The target is sporulation protein YabP from Eubacteriales.

Target sequence: MEKTQNTMSGHKLIMDARKEARITGVEKVISFEPDLVFLITEAGKMKITGKDMHMTNLDIEKGLLDLTGKVDCICYMTDKENGTFSIKRLFK

Starting nanobody, numbered sequentially along the chain: QVQLQESGGGLVQAGGSLRLSCAASGHSISNYHMGWFRQAPGKEREFVGAILAVGGITSYADSVKDRFTISRDNAKNTVYLEMNNLKPEDTAVYYCAAREVPTELSSGQRGLLYWGQGTQVTVSS

Structure prediction before any mutation:
Amino acid sequence: MEKTQNTMSGHKLIMDARKEARITGVEKVISFEPDLVFLITEAGKMKITGKDMHMTNLDIEKGLLDLTGKVDCICYMTDKENGTFSIKRLFK
Amino acid sequence: QVQLQESGGGLVQAGGSLRLSCAASGHSISNYHMGWFRQAPGKEREFVGAILAVGGITSYADSVKDRFTISRDNAKNTVYLEMNNLKPEDTAVYYCAAREVPTELSSGQRGLLYWGQGTQVTVSS
């Protein structure tokens, strides 16, 4: 039996056809909205923008997040950047 | 289920200070974004500020920036709002809110949202 099957350690982003993504090394999902996702990962803060994004799997103990939707932009935010997102959206 | 109870409100003269507390029960707030909102009579509830579950990151409405400070004490399961240089326009019922950080799909992708019952702050001129 194959032991080389995808063993994902550390932070990785795997995107298929700009319609599905798997993200590993996820420490926290700060915000998940259909147009905007903020994550804390092992590699820092990560922002994803897009359309119709939906979470299809989440397991923080394994650090795994799966999503669908049209991904437009992915960026990592430094500590110096004012990573302002609409904090108000967290409370509706 | 998280229950939130605000306290520390009251009457204060303009230029004065108050510290509000929001005590949580049911679950630890360490996995919650905590926010403060306020509502004056005849107005919509407005955002005051928040402290995220991550690293003590805070954000404030422009109208209270540099006068209000949010802090959290996870050991006491309590979040605070320190209000300085109070003005009559700060008069409102202040509400605490908690937004769960999701850790699995069954929690929903936004997490559950809880509100406190509010505490009255009145600033006299």

All structures and outcomes here are computed predictions, not laboratory measurements.

Bottom line on changing the binder's valine 54 to methionine and glutamine 109 to glycine: much poorer predicted binding. In the starting design, Val54 in CDR2 rests against target Lys28, Ile30 and Ile40, while Gln109 in CDR3 meets target Phe32 and Met55 and hydrogen-bonds to the Met55 backbone. The variant cannot be placed reliably, and neither substitution can be singled out. The starting design remains the parent.

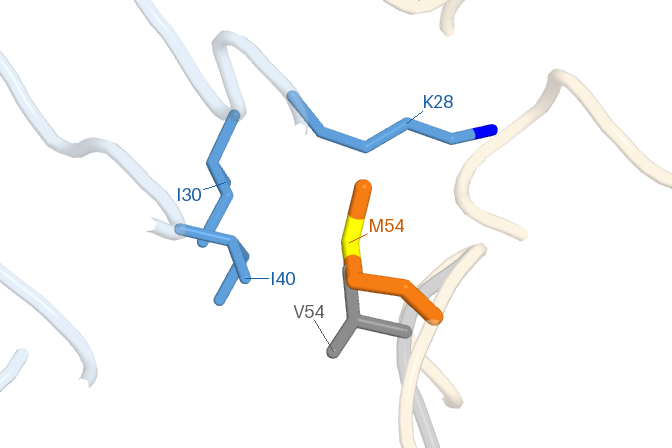
Valine 54 to methionine, with the old side chain gray, the new one orange, and target Lys28, Ile30 and Ile40 blue. Throughout, dashed lines are the polar contacts of just the one model drawn; only those that persist from model to model count as bonds in the text.

Against the target, glycine 35 to arginine with threonine 103 to tryptophan makes for a much worse predicted binder. Gly35 in CDR1 grazes target Phe91, and Thr103 in CDR3 lies against target Ile60, their backbones hydrogen-bonded. Both replacements are far larger and might crowd these sites, but there is no dependable model of the complex to confirm it.

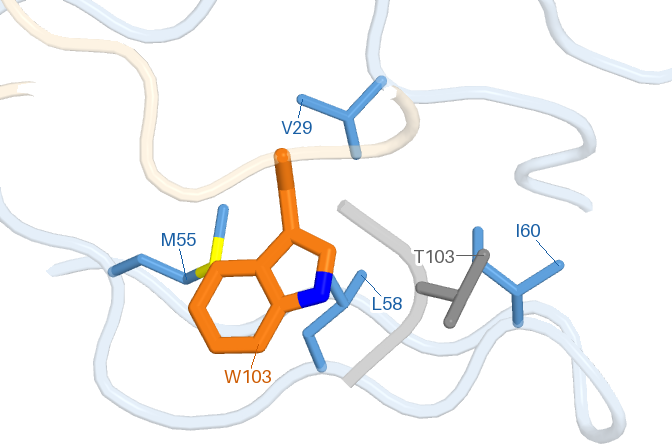
Threonine 103 to tryptophan, overlaid on the parent's pose, with target Val29, Met55, Leu58 and Ile60.

The variant with leucine 52 to glutamine and threonine 58 to aspartate, both in CDR2, shows better predicted binding. Gln52 keeps the leucine's contacts with target Phe85 and Ile87. Where Thr58 has no lasting contact, Asp58 nestles against target Ser86 and Ile87, hydrogen-bonding to Ser86 and the Ile87 backbone. Binder His33 gains target Ile87 and Phe91 while losing Leu90. The new hydrogen bonds are a plausible source of the gain, though the substitutions arrive together. Both are carried forward.

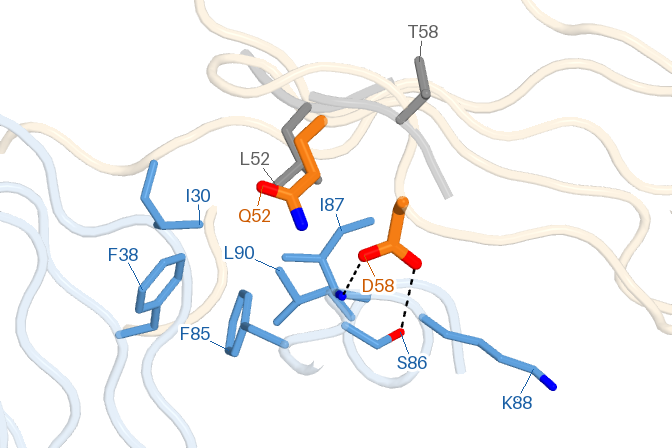
Leucine 52 to glutamine and threonine 58 to aspartate, with target residues including Phe85, Ser86 and Ile87.

Predicted binding with arginine 99 to leucine and leucine 105 to aspartate worsens sharply. In the parent's CDR3, Arg99 lies against target Leu90 and Phe91 and hydrogen-bonds to the Leu90 backbone, while Leu105 covers target Met55 and Thr56. A leucine side chain cannot donate that bond, and aspartate brings charge to a largely nonpolar contact. Either could explain why the variant finds no convincing position.

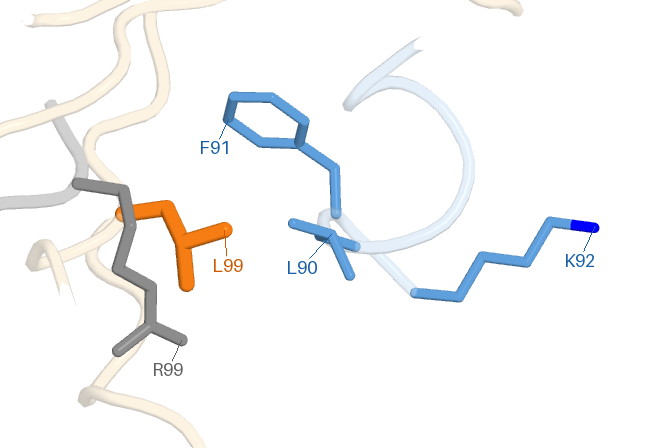
Arginine 99 to leucine, with target Leu90, Phe91 and Lys92.

For binding to the target, glutamate 104 to lysine with glutamine 109 to proline is predicted to be beneficial. Binder position 104 only brushes target Leu58, before and after. Pro109 retains target Phe32 and Met55 but gives up the glutamine's contact with His54 and its hydrogen bond to the Met55 backbone. The contacts do not explain the gain; proline may stiffen CDR3, or the charge reversal may help. Both substitutions enter the parent.

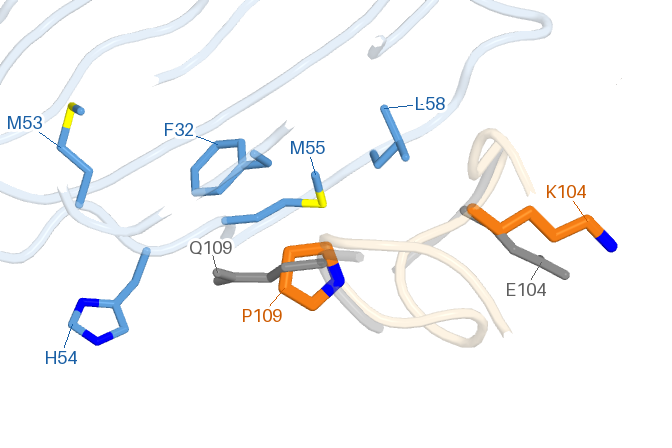
Glutamine 109 to proline and glutamate 104 to lysine, with target Phe32, His54, Met55 and Leu58.

Bottom line on arginine 110 to histidine and leucine 113 to serine, both in CDR3: much poorer predicted binding. Arg110 forms a salt bridge with target Glu33 and hydrogen-bonds to the backbone of target Arg89 and Lys92. The shorter, mostly uncharged histidine merely skims target Met55. Ser113 keeps the leucine's contact with target Phe91 and adds hydrogen bonds to the backbone of Leu90 and Lys92, and binder Arg99 takes over the salt bridge, but these gains apparently do not compensate.

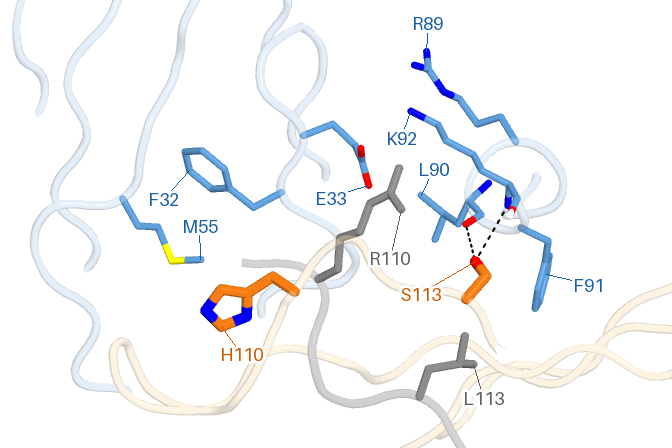
Arginine 110 to histidine and leucine 113 to serine, with target Glu33, Met55 and Arg89 through Lys92.

Against the target, aspartate 58 to lysine makes for a worse predicted binder. The lysine holds no consistent contact, losing the aspartate's packing and hydrogen bonds at target Ser86 and Ile87. This lone substitution shows that position 58 matters, probably because a short carboxylate can accept hydrogen bonds from this target loop and a long, positive side chain cannot.

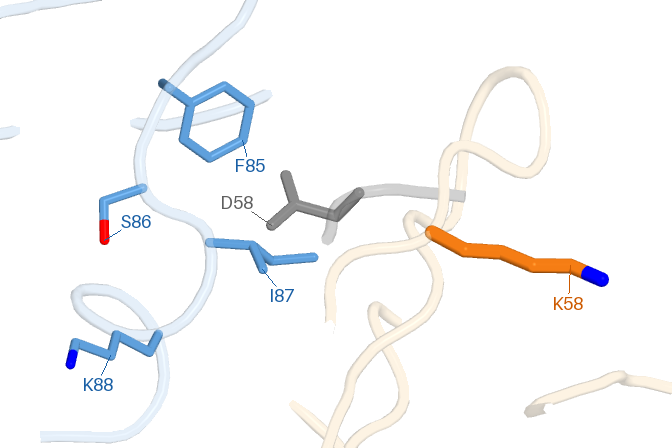
Aspartate 58 to lysine, with target Phe85, Ser86, Ile87 and Lys88.

The variant with histidine 33 to asparagine and proline 109 to glycine shows much poorer predicted binding. Asn33 in CDR1 preserves the hydrogen bond to the target's Ile30 backbone and the contact with Ile87, but loses Phe91. Gly109 has only a glancing touch on target Phe32 and Met55, and binder Thr103 lets go of target Ile60. A looser CDR3 would fit these changes, although losing the histidine ring may also count.

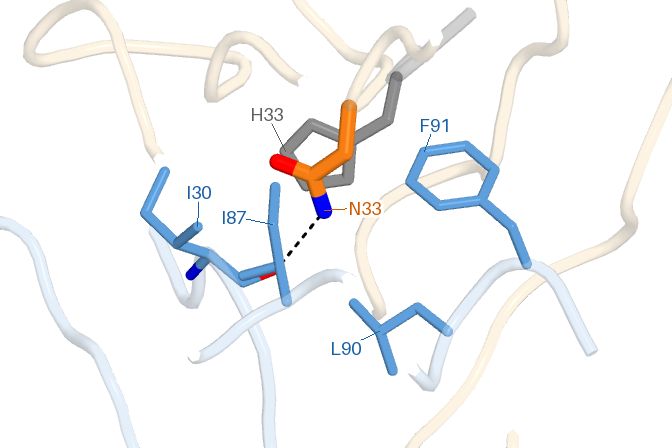
Histidine 33 to asparagine, with target Ile30, Ile87, Leu90 and Phe91.

Predicted binding with glycine 35 to lysine worsens greatly. The parent's glycine sits just within reach of target Phe91, and with lysine there the nanobody has no reliable placement. As with the earlier arginine, a likely reading is that the space beside this aromatic ring tolerates little bulk or charge.

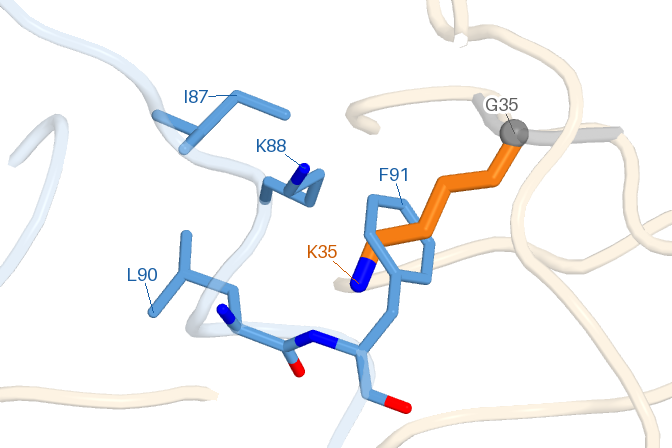
Glycine 35 to lysine, overlaid on the parent's pose, with target Ile87, Lys88, Leu90 and Phe91.

For binding to the target, glycine 35 to aspartate with leucine 113 to threonine is predicted to be strongly detrimental. Both parent residues border target Phe91, the leucine more closely. The variant's arrangement is too uncertain to read, but adding charge and removing hydrocarbon around a phenyl ring could each be costly.

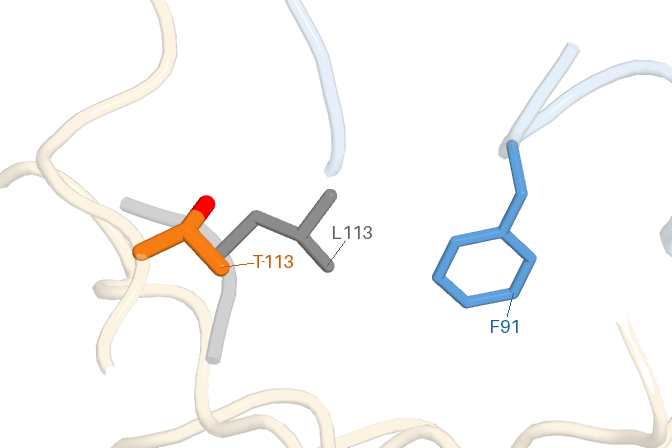
Leucine 113 to threonine, with target Phe91.

Bottom line on threonine 103 to isoleucine and leucine 113 to tyrosine: far poorer predicted binding. The parent uses these residues to meet target Ile60 and Phe91, respectively, and the variant yields no trustworthy complex. Tyrosine may be too bulky beside Phe91, but a penalty from isoleucine cannot be excluded.

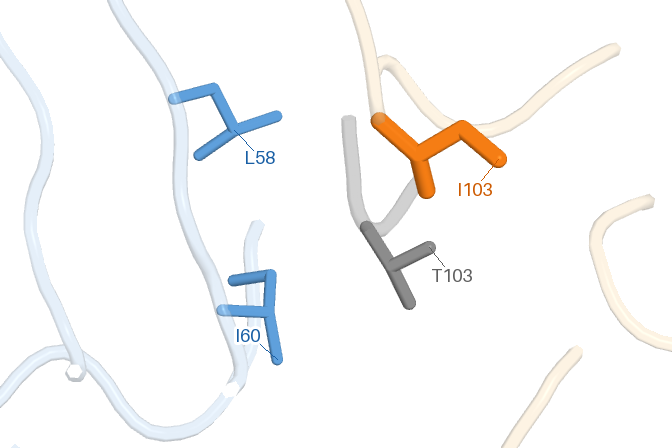
Threonine 103 to isoleucine, with target Leu58 and Ile60.

Against the target, valine 101 to aspartate with proline 102 to asparagine makes for a far worse predicted binder. In the parent's CDR3, Val101 lightly touches target Lys28 and Val29, and Pro102 sits against target Val29 and Leu58. No clear binding mode emerges for the variant. Polar side chains may suit this mostly hydrophobic patch poorly, and removing proline may relax the loop.

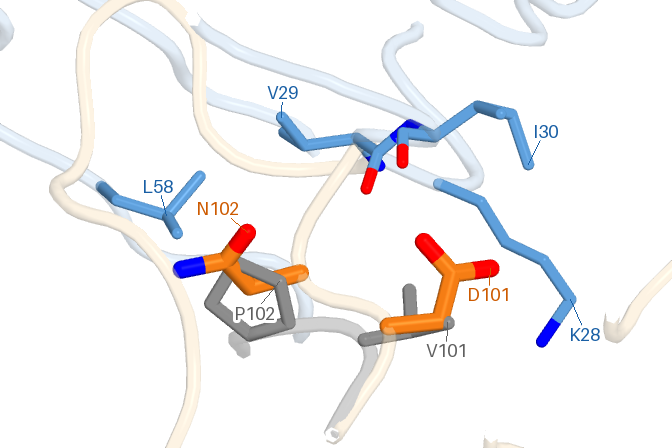
Valine 101 to aspartate and proline 102 to asparagine, overlaid on the parent's pose, with target Lys28, Val29, Ile30 and Leu58.

The variant with aspartate 58 to glutamate and leucine 105 to valine shows much poorer predicted binding. Glu58 keeps the negative charge yet loses the hold on target Ser86 and Ile87, suggesting that side-chain length matters there. Val105 stays on target Met55 and trades Thr56 for Asn57. How the loss divides between the substitutions is unresolved.

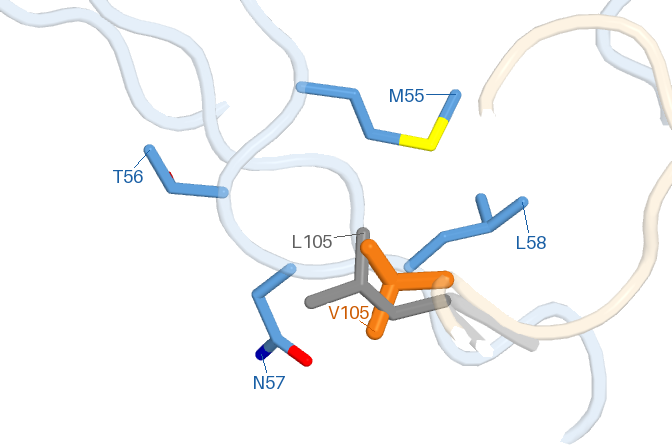
Leucine 105 to valine, with target Met55, Thr56, Asn57 and Leu58.

Predicted binding with alanine 50 to leucine improves. Ala50 in CDR2 scarcely reaches target Ile87 and Phe91, whereas leucine presses against both and against Lys88. The larger hydrophobic side chain appears to fill spare room at the start of the target's helix. Binder His33 and Val101 also gain target Leu90 and Lys28, respectively, while binder Arg110 loses its bond to the target's Lys92 backbone. Leu50 joins the parent.

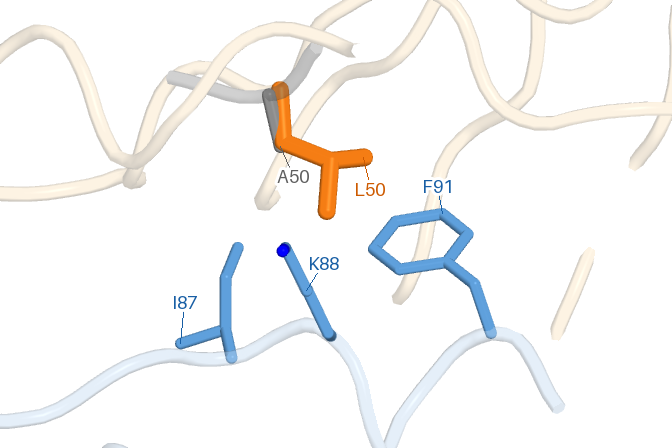
Alanine 50 to leucine, with target Ile87, Lys88 and Phe91.

For binding to the target, asparagine 31 to aspartate with valine 54 to leucine is predicted to be highly detrimental. Asn31 in CDR1 hydrogen-bonds to target Lys28; aspartate, despite its complementary charge, hardly meets that lysine. Leu54 keeps target Lys28 but loses Ile40. Binder Asp58 also loses its hydrogen bonds to target Ser86 and Ile87, so the disturbance seems to spread along CDR2.

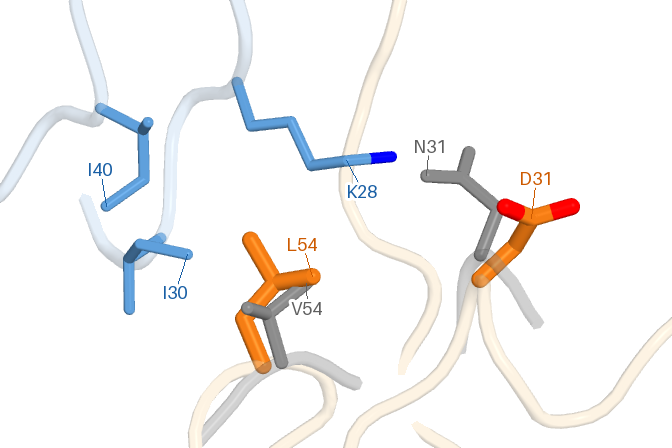
Valine 54 to leucine and asparagine 31 to aspartate, with target Lys28, Ile30 and Ile40.

Bottom line on threonine 103 to methionine: predicted binding essentially unaffected. Methionine keeps both the packing and the backbone hydrogen bond with target Ile60. A bond between backbones needs no particular side chain, which may explain the tolerance, though it need not extend to the tryptophan and isoleucine tried in pairs. The parent keeps threonine.

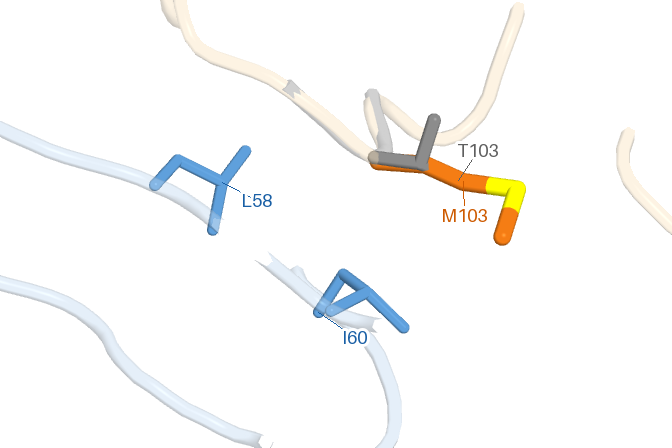
Threonine 103 to methionine, with target Leu58 and Ile60.

Against the target, proline 109 to leucine with leucine 113 to phenylalanine makes for a much worse predicted binder. Leu109 loses the proline's contacts with target Phe32 and Met55, while Phe113 still meets target Phe91. Binder Gln52 and Asp58 lose their packing with target Phe85 and Ile87, respectively. A reshaped CDR3 or the larger ring could be shifting the interface.

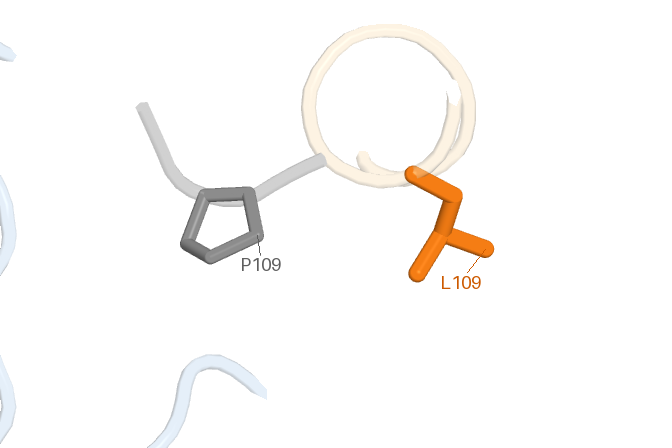
Proline 109 to leucine, with the parent overlaid on the variant's pose and no target residue near enough to draw.

The variant with leucine 50 to glycine and arginine 99 to lysine shows far poorer predicted binding. Gly50 gives up target Lys88 and Phe91 and only grazes Ile87. Lys99 remains against target Leu90 and Phe91 but lacks arginine's hydrogen bond to the Leu90 backbone. Both substitutions take contacts from the same helix, and both may contribute.

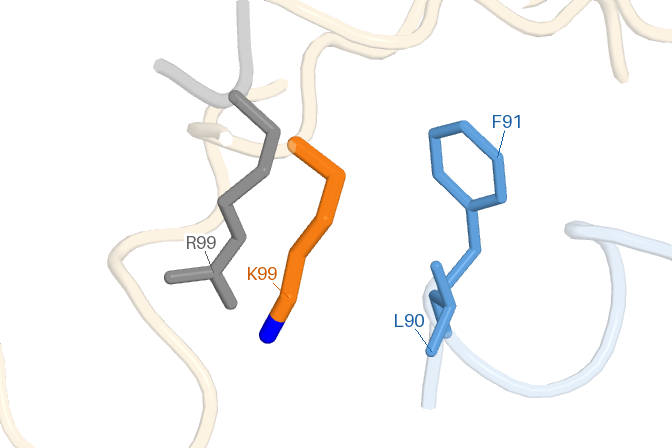
Arginine 99 to lysine, with target Leu90 and Phe91.

Predicted binding with lysine 104 to isoleucine worsens sharply. Either residue makes only faint contact with target Leu58, and the small changes elsewhere, including binder His33 losing target Leu90, do not account for so large a drop. The lysine's charge or its influence on loop shape may be what matters. The parent stands.

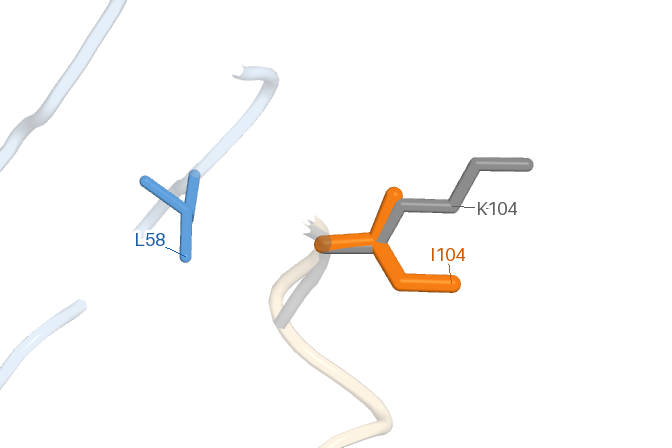
Lysine 104 to isoleucine, with target Leu58.

The best design overall is the variant that introduces alanine 50 to leucine. It inherits leucine 52 to glutamine, threonine 58 to aspartate, glutamate 104 to lysine and glutamine 109 to proline. It is predicted to bind far better than the starting nanobody, with a confidently modelled interface.

Final sequence: QVQLQESGGGLVQAGGSLRLSCAASGHSISNYHMGWFRQAPGKEREFVGLIQAVGGIDSYADSVKDRFTISRDNAKNTVYLEMNNLKPEDTAVYYCAAREVPTKLSSGPRGLLYWGQGTQVTVSS

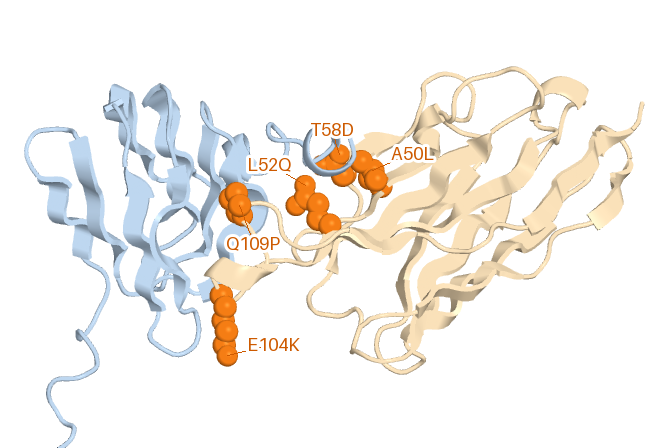
The whole final complex, with the target pale blue, the binder pale orange and the side chains that differ from the start as orange spheres.

The predictions favor a binder that fits closely around target Ile87, Leu90 and Phe91. Leucine serves better than alanine at binder position 50, and it surrounds Phe91 together with the binder's His33, Phe37, Ala97, Arg99 and Leu113, with glycine left at 35. The favored polar anchors have specific shapes: a short aspartate at 58 for target Ser86 and Ile87, arginine at 99 for the target's Leu90 backbone, arginine at 110 for target Glu33, and asparagine at 31 for target Lys28. Along the target's strands, the preferred design keeps nonpolar Val54, Pro102, Leu105 and Pro109. Binder position 103 bonds to target Ile60 through its backbone and accepts threonine or methionine, while 104 favors lysine over isoleucine despite little direct contact.

The clearest substitutions to avoid, each tested alone, are lysine at 35 or 58 and isoleucine at 104. Paired substitutions argue, less decisively, against other charges at 35, polar residues on the hydrophobic contacts of CDR3, and replacing Pro109 or Leu113. Even swaps that preserve charge deserve caution, since glutamate at 58 and lysine at 99 both lack the parent's hydrogen bonds in the modelled complexes.